Q: The target is a Complex I intermediate-associated (CIA30)-like protein from Psychroflexus: MAQEQLIYDFKSSENSKDWTIVNDGVMGGLSSSSMNLNAEGHAVFTGNISLKNNGGFSSVRHFTNISEVGRYKYINLKVRGNPSTYQFRLKKKRGDYYSYVNTFEVTPTWKTMKLEISEFYPTYRGRSLDLPNFEATSIEEVTFLIGNKVIEEFKLEIDKIFLSN

The starting binder is a nanobody, numbered sequentially: EVQLVESGGGLVQPGGSLRLSCAASGFTVSDYAMGWFRQAPGQEREFVAAILPGIDFKDYSDSAEGRFTISRDNAKNTVYLQMNSLKPEDTGVYFCARNVLDYYPSDVDVWGQGTQVTVSS

Predicted structure:
């Protein structure tokens, strides 16, 4: 039984192009953001949240192909940034219409946020669905999202994402 | 060829009703998250409603909730938007959209050409 399984390591990839910005502009919103690698090889997801035009979120998405997820208890996020709350989102299959969500709070010091896989709950556009929490054996999409219904400037630095027990 | 064709728009008085239709070709509507967006003059396109594949789940914007109903007729391969209690602020071009995923309308892969709705006295 593996102790850890990597989902994504920004130092190893050297390419932030694997991640796509998706903001509220698709709903008419005005939030803006970018994602780039810094000199240490960490991703820097940074931007400004606007509530205008019923907007209020920014996100960055990565398509992946992780199997045997049921062998693990936790998704771990090694992160830091200016204080704020973020969502980490999963999809079983690329193109699924809803996501499984869990949240975490970011601090200015590097921390590994441990998110229990069984607590990821299904949502569509901020509404809970009457479906079971995450219990699939695969993950094909992961997303960081910020959307706290406040105007804020944010900066999230991300080192790596991995599964553990 | 995948296409979405909207119809049913028009001029209506405040408090009136309209039913918009979105006829789809080249794919099966029940396989996709389908939705409606609208664009008022000088404004960005905004979410109105969505209907999910496989389950009877419908989602609405705050302004549409309680007044509008999205539905689909699988035999006609058509999605509808029933709009009741219309207000002047509902005026705009209404667009049908395919693949209205969770908060990621950048994943909308097909837009219709739109149908004009005008609510005025």
């Amino acid at each position: 039984m593996a102790q850890e399984q990597l989902i994504y390591d920004f130092k190893s990839s050297e390419n932030s192009k694997d991640w796509t910005i998706v903001n509220d502009g698709v709903m008419g919103g005005l939030s803006s953001s970018s994602m780039n690698l810094n000199a240490e090889g960490h991703a820097v997801f940074t931007g400004n949240i606007s509530l205008k035009n019923n907007g209020g979120f920014s996100s960055v998405r990565h398509f992946t192909n992780i199997s045997e997820v049921g062998r693990y208890k936790y998704i771990n996020l090694k992160v830091r940034g200016n204080p704020s709350t973020y969502q980490f989102r999963l999809k079983k299959k690329r193109g699924d219409y809803y996501s499984y969500v869990n949240t975490f709070e970011v601090t200015p010091t590097w921390k590994t946020m441990k998110l229990e896989i069984s607590e990821f709950y299904p949502t569509y556009r901020g509404r809970s669905l009457d479906l079971p929490n995450f219990e699939a054996t695969s993950i094909e999409e992961v997303t960081f999202l910020i959307g706290n219904k406040v105007i804020e400037e944010f900066k999230l630095e991300i080192d790596k994402i991995f599964l553990s027990n | 060829e995948v296409q979405l064709v909207e119809s049913g728009g028009g001029l209506v008085q405040p408090g009136g009703s309209l039913r918009l239709s979105c006829a789809a070709s080249g794919f099966t509507v029940s396989d996709y998250a389908m939705g409606w967006f609208r664009q008022a003059p000088g404004q960005e396109r905004e979410f109105v409603a969505a209907i999910l594949p496989g389950i009877d789940f419908k989602d609405y914007s705050d302004s549409a909730e309680g007044r509008f109903t999205i539905s689909r007729d699988n035999a006609k391969n058509t999605v509808y938007l029933q709009m009741n209690s219309l207000k002047p602020e509902d005026t705009g071009v209404y667009f049908c959209a395919r693949n209205v995923l969770d908060y990621y309308p950048s994943d909308v892969d097909v837009w219709g050409q739109g149908t004009q709705v005008t609510v005025s006295s």

A: All structures and binding outcomes here are computed predictions, not measurements.

Q: I only have budget for better binding. Do the binder replacements F57->R, D102->T, Y103->K and Y104->R qualify?

A: They don't; predicted binding falls sharply, with no reliable pose. In the binder's CDR3 loop, D102 originally salt-bridges target R89, while the replaced aromatics cover target residues including M27 and Y124. Adding positive charge near the target's arginines probably compounds those losses. The start remains the reference, the best design so far, on which each new one builds.

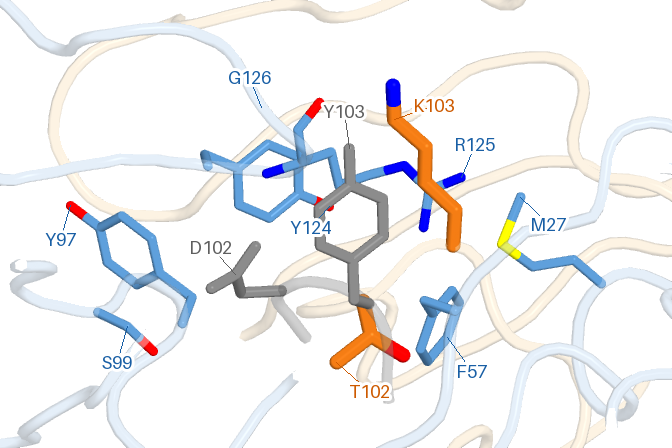
D102->T and Y103->K are overlaid on the reference pose, old side chains gray and new orange, with target M27, Y97 and Y124 in blue. In every panel, a dashed line is a polar contact in that particular model; only those that persist from model to model count as bonds in the text.

Q: Do L101->D, Y104->S and D107->Q hurt binding?

A: Yes, predicted binding suffers. D101 gains a salt bridge to target K91, but position 104 leaves target V22 and position 107 loses its bridge to target R61. The new pairing apparently cannot compensate.

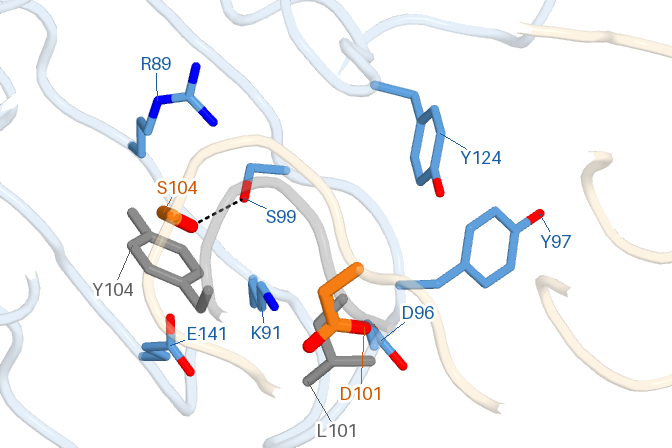
L101->D and Y104->S appear with target K91 and Y97.

Q: Do A50->K, P53->A, I55->V and D59->G loosen the binder's hold?

A: Yes, the modelled hold is far weaker, with no dependable pose. In the reference's CDR2, A50 rests against target Y124, P53 meets target Y97, and D59 pairs with target R125 and R127. Lysine may crowd this patch, and glycine cannot pair charges.

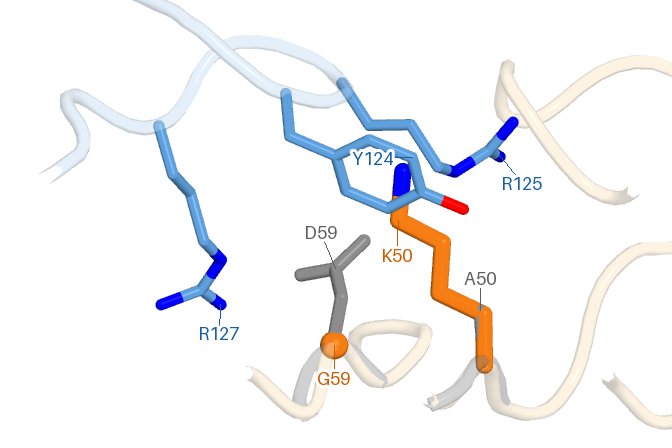
D59->G and A50->K are overlaid on the reference pose with target Y124, R125 and R127.

Q: Are I55->L, D59->G, L101->I and Y103->N neutral for binding?

A: No, they are predicted to be detrimental. L55 reaches target L131 and I101 keeps leucine's contacts, but D59's salt bridges vanish. N103 hydrogen-bonds to target R89, probably a poor exchange for a ring against target M27, F57 and R125.

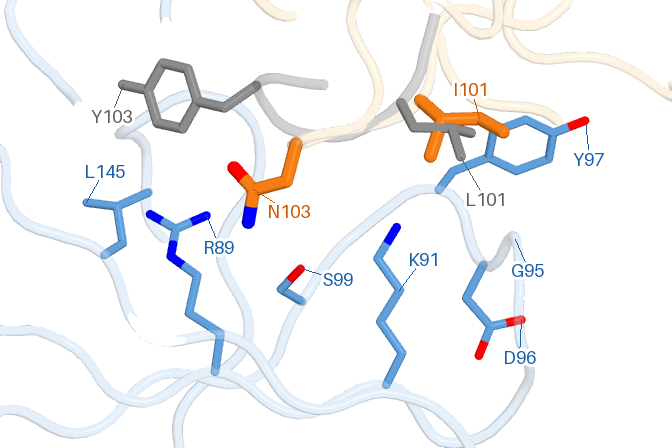
Y103->N and L101->I appear with target R89, G95 and Y97.

Q: Do D31->R, P105->D and S106->E qualify as an improvement?

A: They do; predicted binding rises, and this becomes the reference. In CDR1, R31 gains a backbone hydrogen bond to target Y97, and L101 gains one to target R125. D105 gives up proline's contact with target V26, which E106 only grazes. The backbone bonds may explain the gain, but no replacement is isolated.

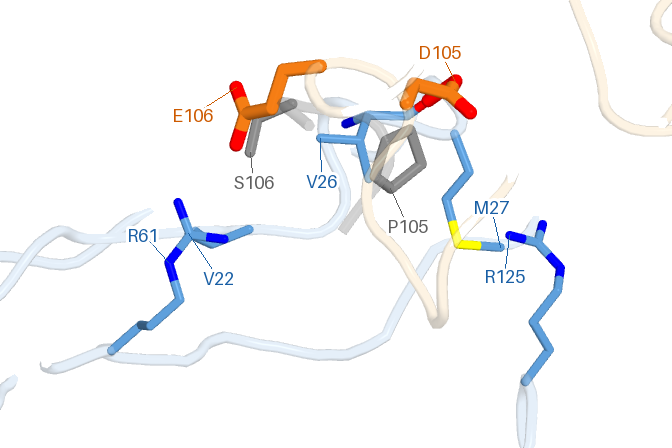
P105->D and S106->E appear with target V22, V26 and R125.

Q: Do R31->Y, F57->G, D102->R and E106->D hurt binding?

A: Yes, severely in the prediction, which yields no trustworthy pose. Arginine replaces the acid paired with target R89, inviting repulsion, while glycine removes the ring lying against target Y124, R127 and L129.

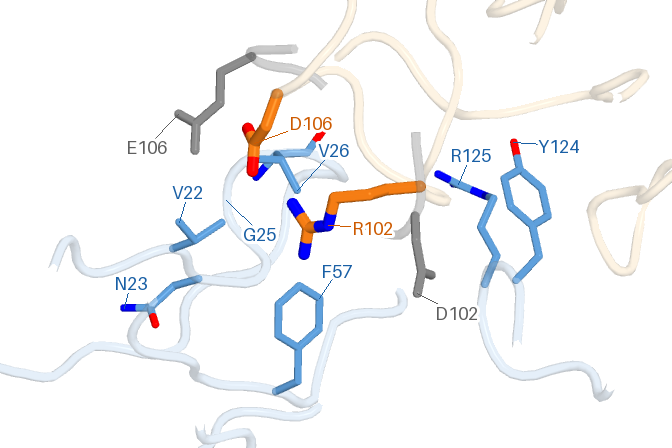
D102->R and E106->D are overlaid on the reference pose with target V26, Y124 and R125.

Q: Do D59->L, L101->S and D102->N reduce the hold?

A: Yes, the computed hold drops greatly. L59 stays in contact but cannot form salt bridges, and S101 loses the packing against target G95 and Y97. N102, though shaped like aspartate, loses the bridge to target R89 and backbone pairing with target Y97. Charge seems to matter here.

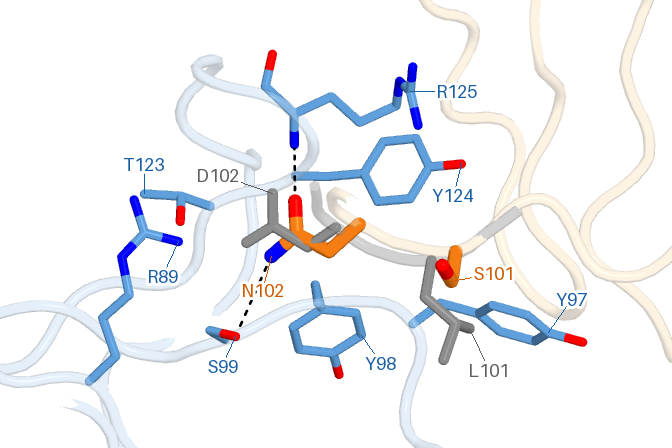
D102->N and L101->S appear with target R89, Y97 and R125.

Q: Are L101->N and E106->S neutral?

A: No, they benefit predicted binding, giving a new reference. N101 stays against target Y97 and hydrogen-bonds to the backbone of target G95, though the bond to target R125 goes. S106 surrenders only a glancing contact. A polar amide plausibly suits this target loop's backbone.

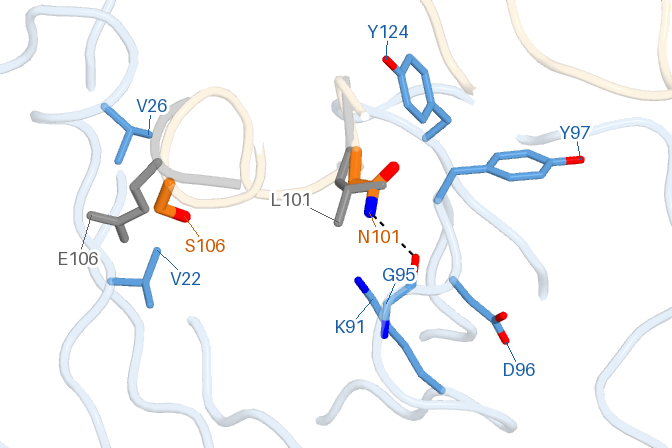
L101->N and E106->S appear with target V26, G95 and Y97.

Q: Do N101->Q, Y104->A, S106->E and V108->I earn a place in my budget?

A: They do; expected binding goes up, and this becomes the reference. The longer Q101 keeps asparagine's contacts, hydrogen-bonds to target K91 and restores the backbone bond to target R125. E106 lies against target V22 and V26, while A104, replacing a now disengaged tyrosine, and I108 make only faint contact. Framework F37 and E44 also gain contacts, so credit may be shared.

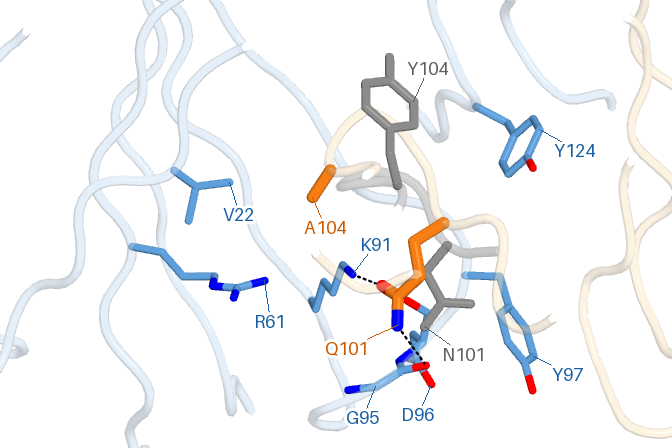
N101->Q and Y104->A appear with target V22, K91 and G95.

Q: Do Q101->L and Y103->L harm binding?

A: Yes, modelled binding declines. L101 cannot make glutamine's side-chain hydrogen bonds. Y103 occupies a site formed by target V22, F57, S59, R89 and L145, hydrogen-bonding to that serine; leucine retains only target R89 and L145, apparently underfilling it.

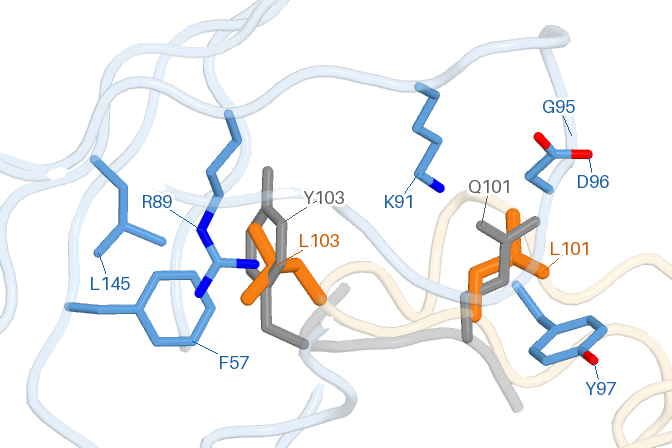
Y103->L and Q101->L appear with target R89, K91 and L145.

Q: Do Q101->F, Y103->L and D107->Q weaken the hold?

A: Yes, the predicted hold is reduced. F101 spreads over target G95, D96 and Y97 but lacks the amide's hydrogen bonds. L103 again misses target S59, and Q107 forfeits the salt bridge to target R61.

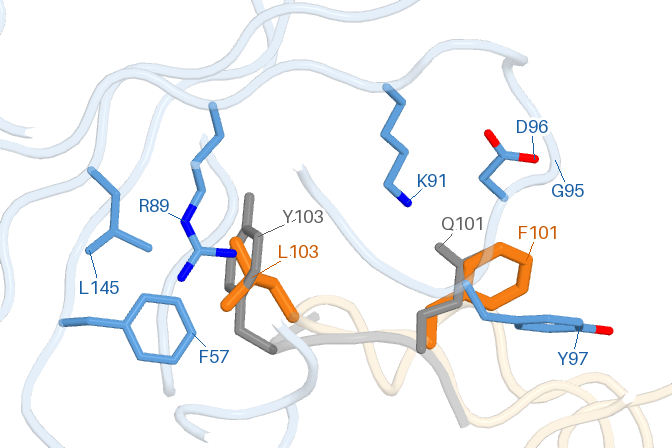
Y103->L and Q101->F appear with target F57, D96 and Y97.

Q: Are D59->G, D105->L and D107->P neutral?

A: No, they are computed to be strongly detrimental. In the current reference, these acids pair with target R127, R125 and R61 respectively. All those bridges disappear, and L105's contact with target V22 seems little compensation.

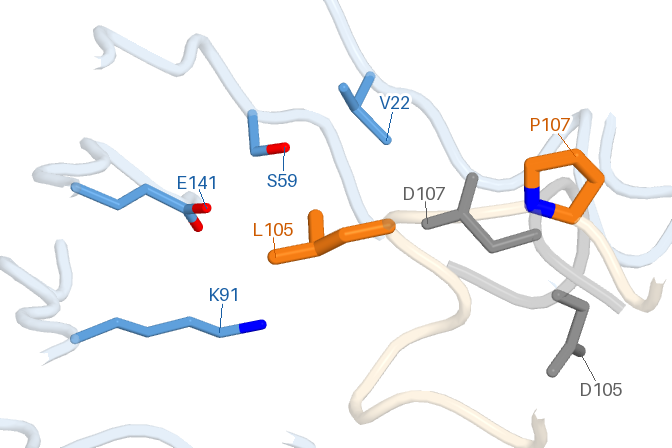
D105->L and D107->P appear with target V22 and S59, the reference binder overlaid on the new pose.

Q: Do A104->E and D105->M qualify as a gain?

A: They don't; predicted binding falls steeply. E104 bridges to target R61 but sits near the like-charged target E141, while M105 loses target M27 and the bridge to target R125. Either replacement could be responsible.

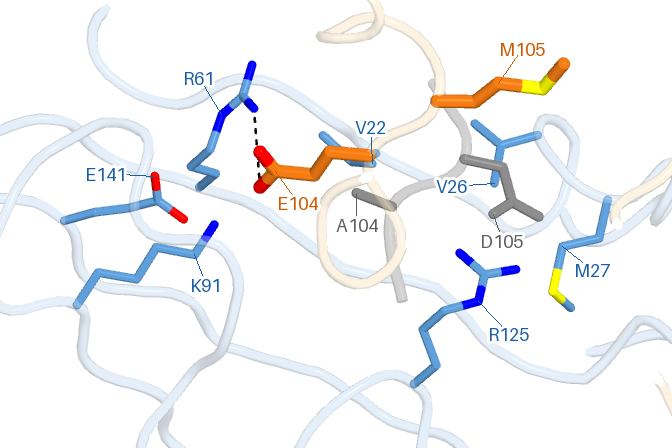
A104->E and D105->M appear with target R61, R125 and E141.

Q: Do R31->D, N99->D and Q101->R hurt?

A: Yes, expected binding is much worse. Position 31 remains marginal and D99 gains a hydrogen bond to target Y97, but R101 loses the bond to target K91 and may repel it. These contacts do not fully explain so large a drop.

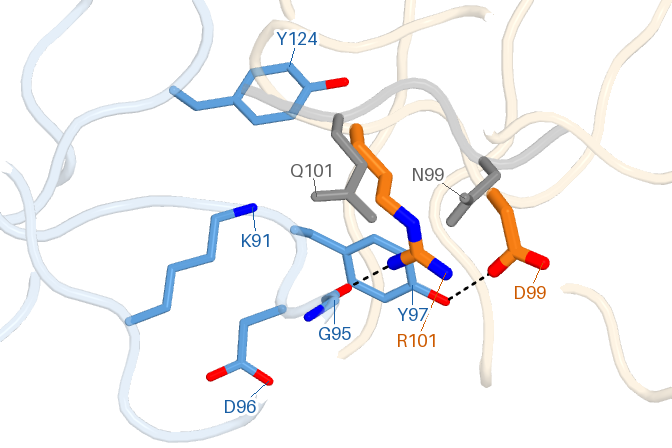
Q101->R and N99->D appear with target K91, D96 and Y97.

Q: Do A33->F, D59->F, D102->Y and I108->S loosen the hold?

A: Yes, the modelled hold weakens drastically, leaving no credible pose. Aromatics replace the acids paired with target R127 and R89, and F33 may be too bulky where alanine meets target Y97.

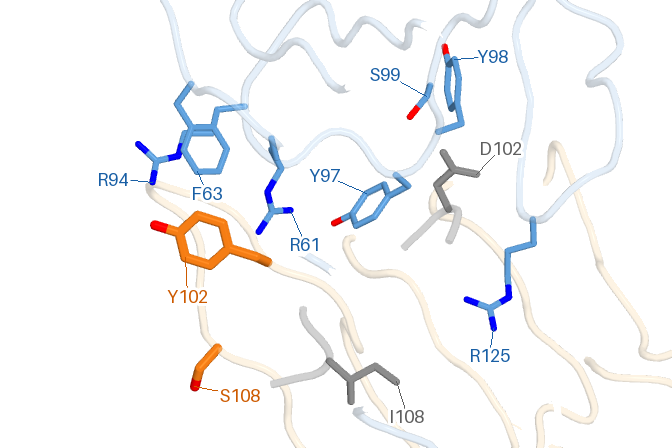
D102->Y and I108->S are overlaid on the reference pose with target Y97, S99 and R125.

Q: Are Y32->L, A50->I, Y103->M and E106->T neutral?

A: No, predicted binding is far poorer, and the pose shifts. I50 still meets target Y124, but M103 keeps only target F57 and L145, and T106 leaves target V22 and V26. Framework contacts also go, suggesting a broader misfit.

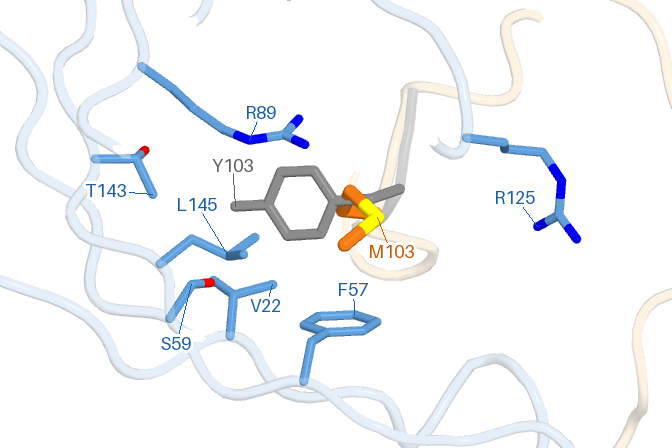
Y103->M appears with target F57, S59 and L145.

Q: Which design comes out best?

A: The one carrying D31->R, L101->Q, Y104->A, P105->D, S106->E and V108->I, with a confidently modelled interface and far better predicted binding than the start: EVQLVESGGGLVQPGGSLRLSCAASGFTVSRYAMGWFRQAPGQEREFVAAILPGIDFKDYSDSAEGRFTISRDNAKNTVYLQMNSLKPEDTGVYFCARNVQDYADEDIDVWGQGTQVTVSS

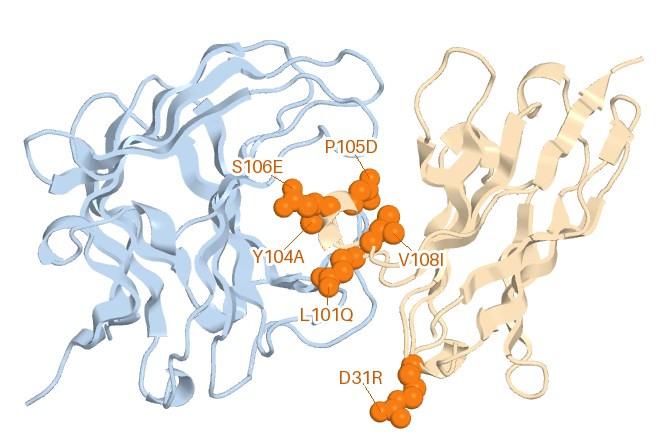
The whole complex shows the target in pale blue, the binder in pale orange and the replaced side chains as orange spheres.

Q: What does this target want from a binder?

A: The predictions favor acids facing its arginines: binder D59, D102, D105 and D107 opposite target R127, R89, R125 and R61. They favor glutamine at 101 for hydrogen bonds to target K91 and G95, and tyrosine at 103 to combine packing with a bond to target S59. Small A50 and aromatic F57 on the binder cover target Y124, while E106 lies along target V22 and V26.

Because replacements come in groups, these preferences are inferences. The predictions disfavor removing those acids, placing positive charge at 101 to 103, shrinking Y103, or adding bulk at 33 and 50.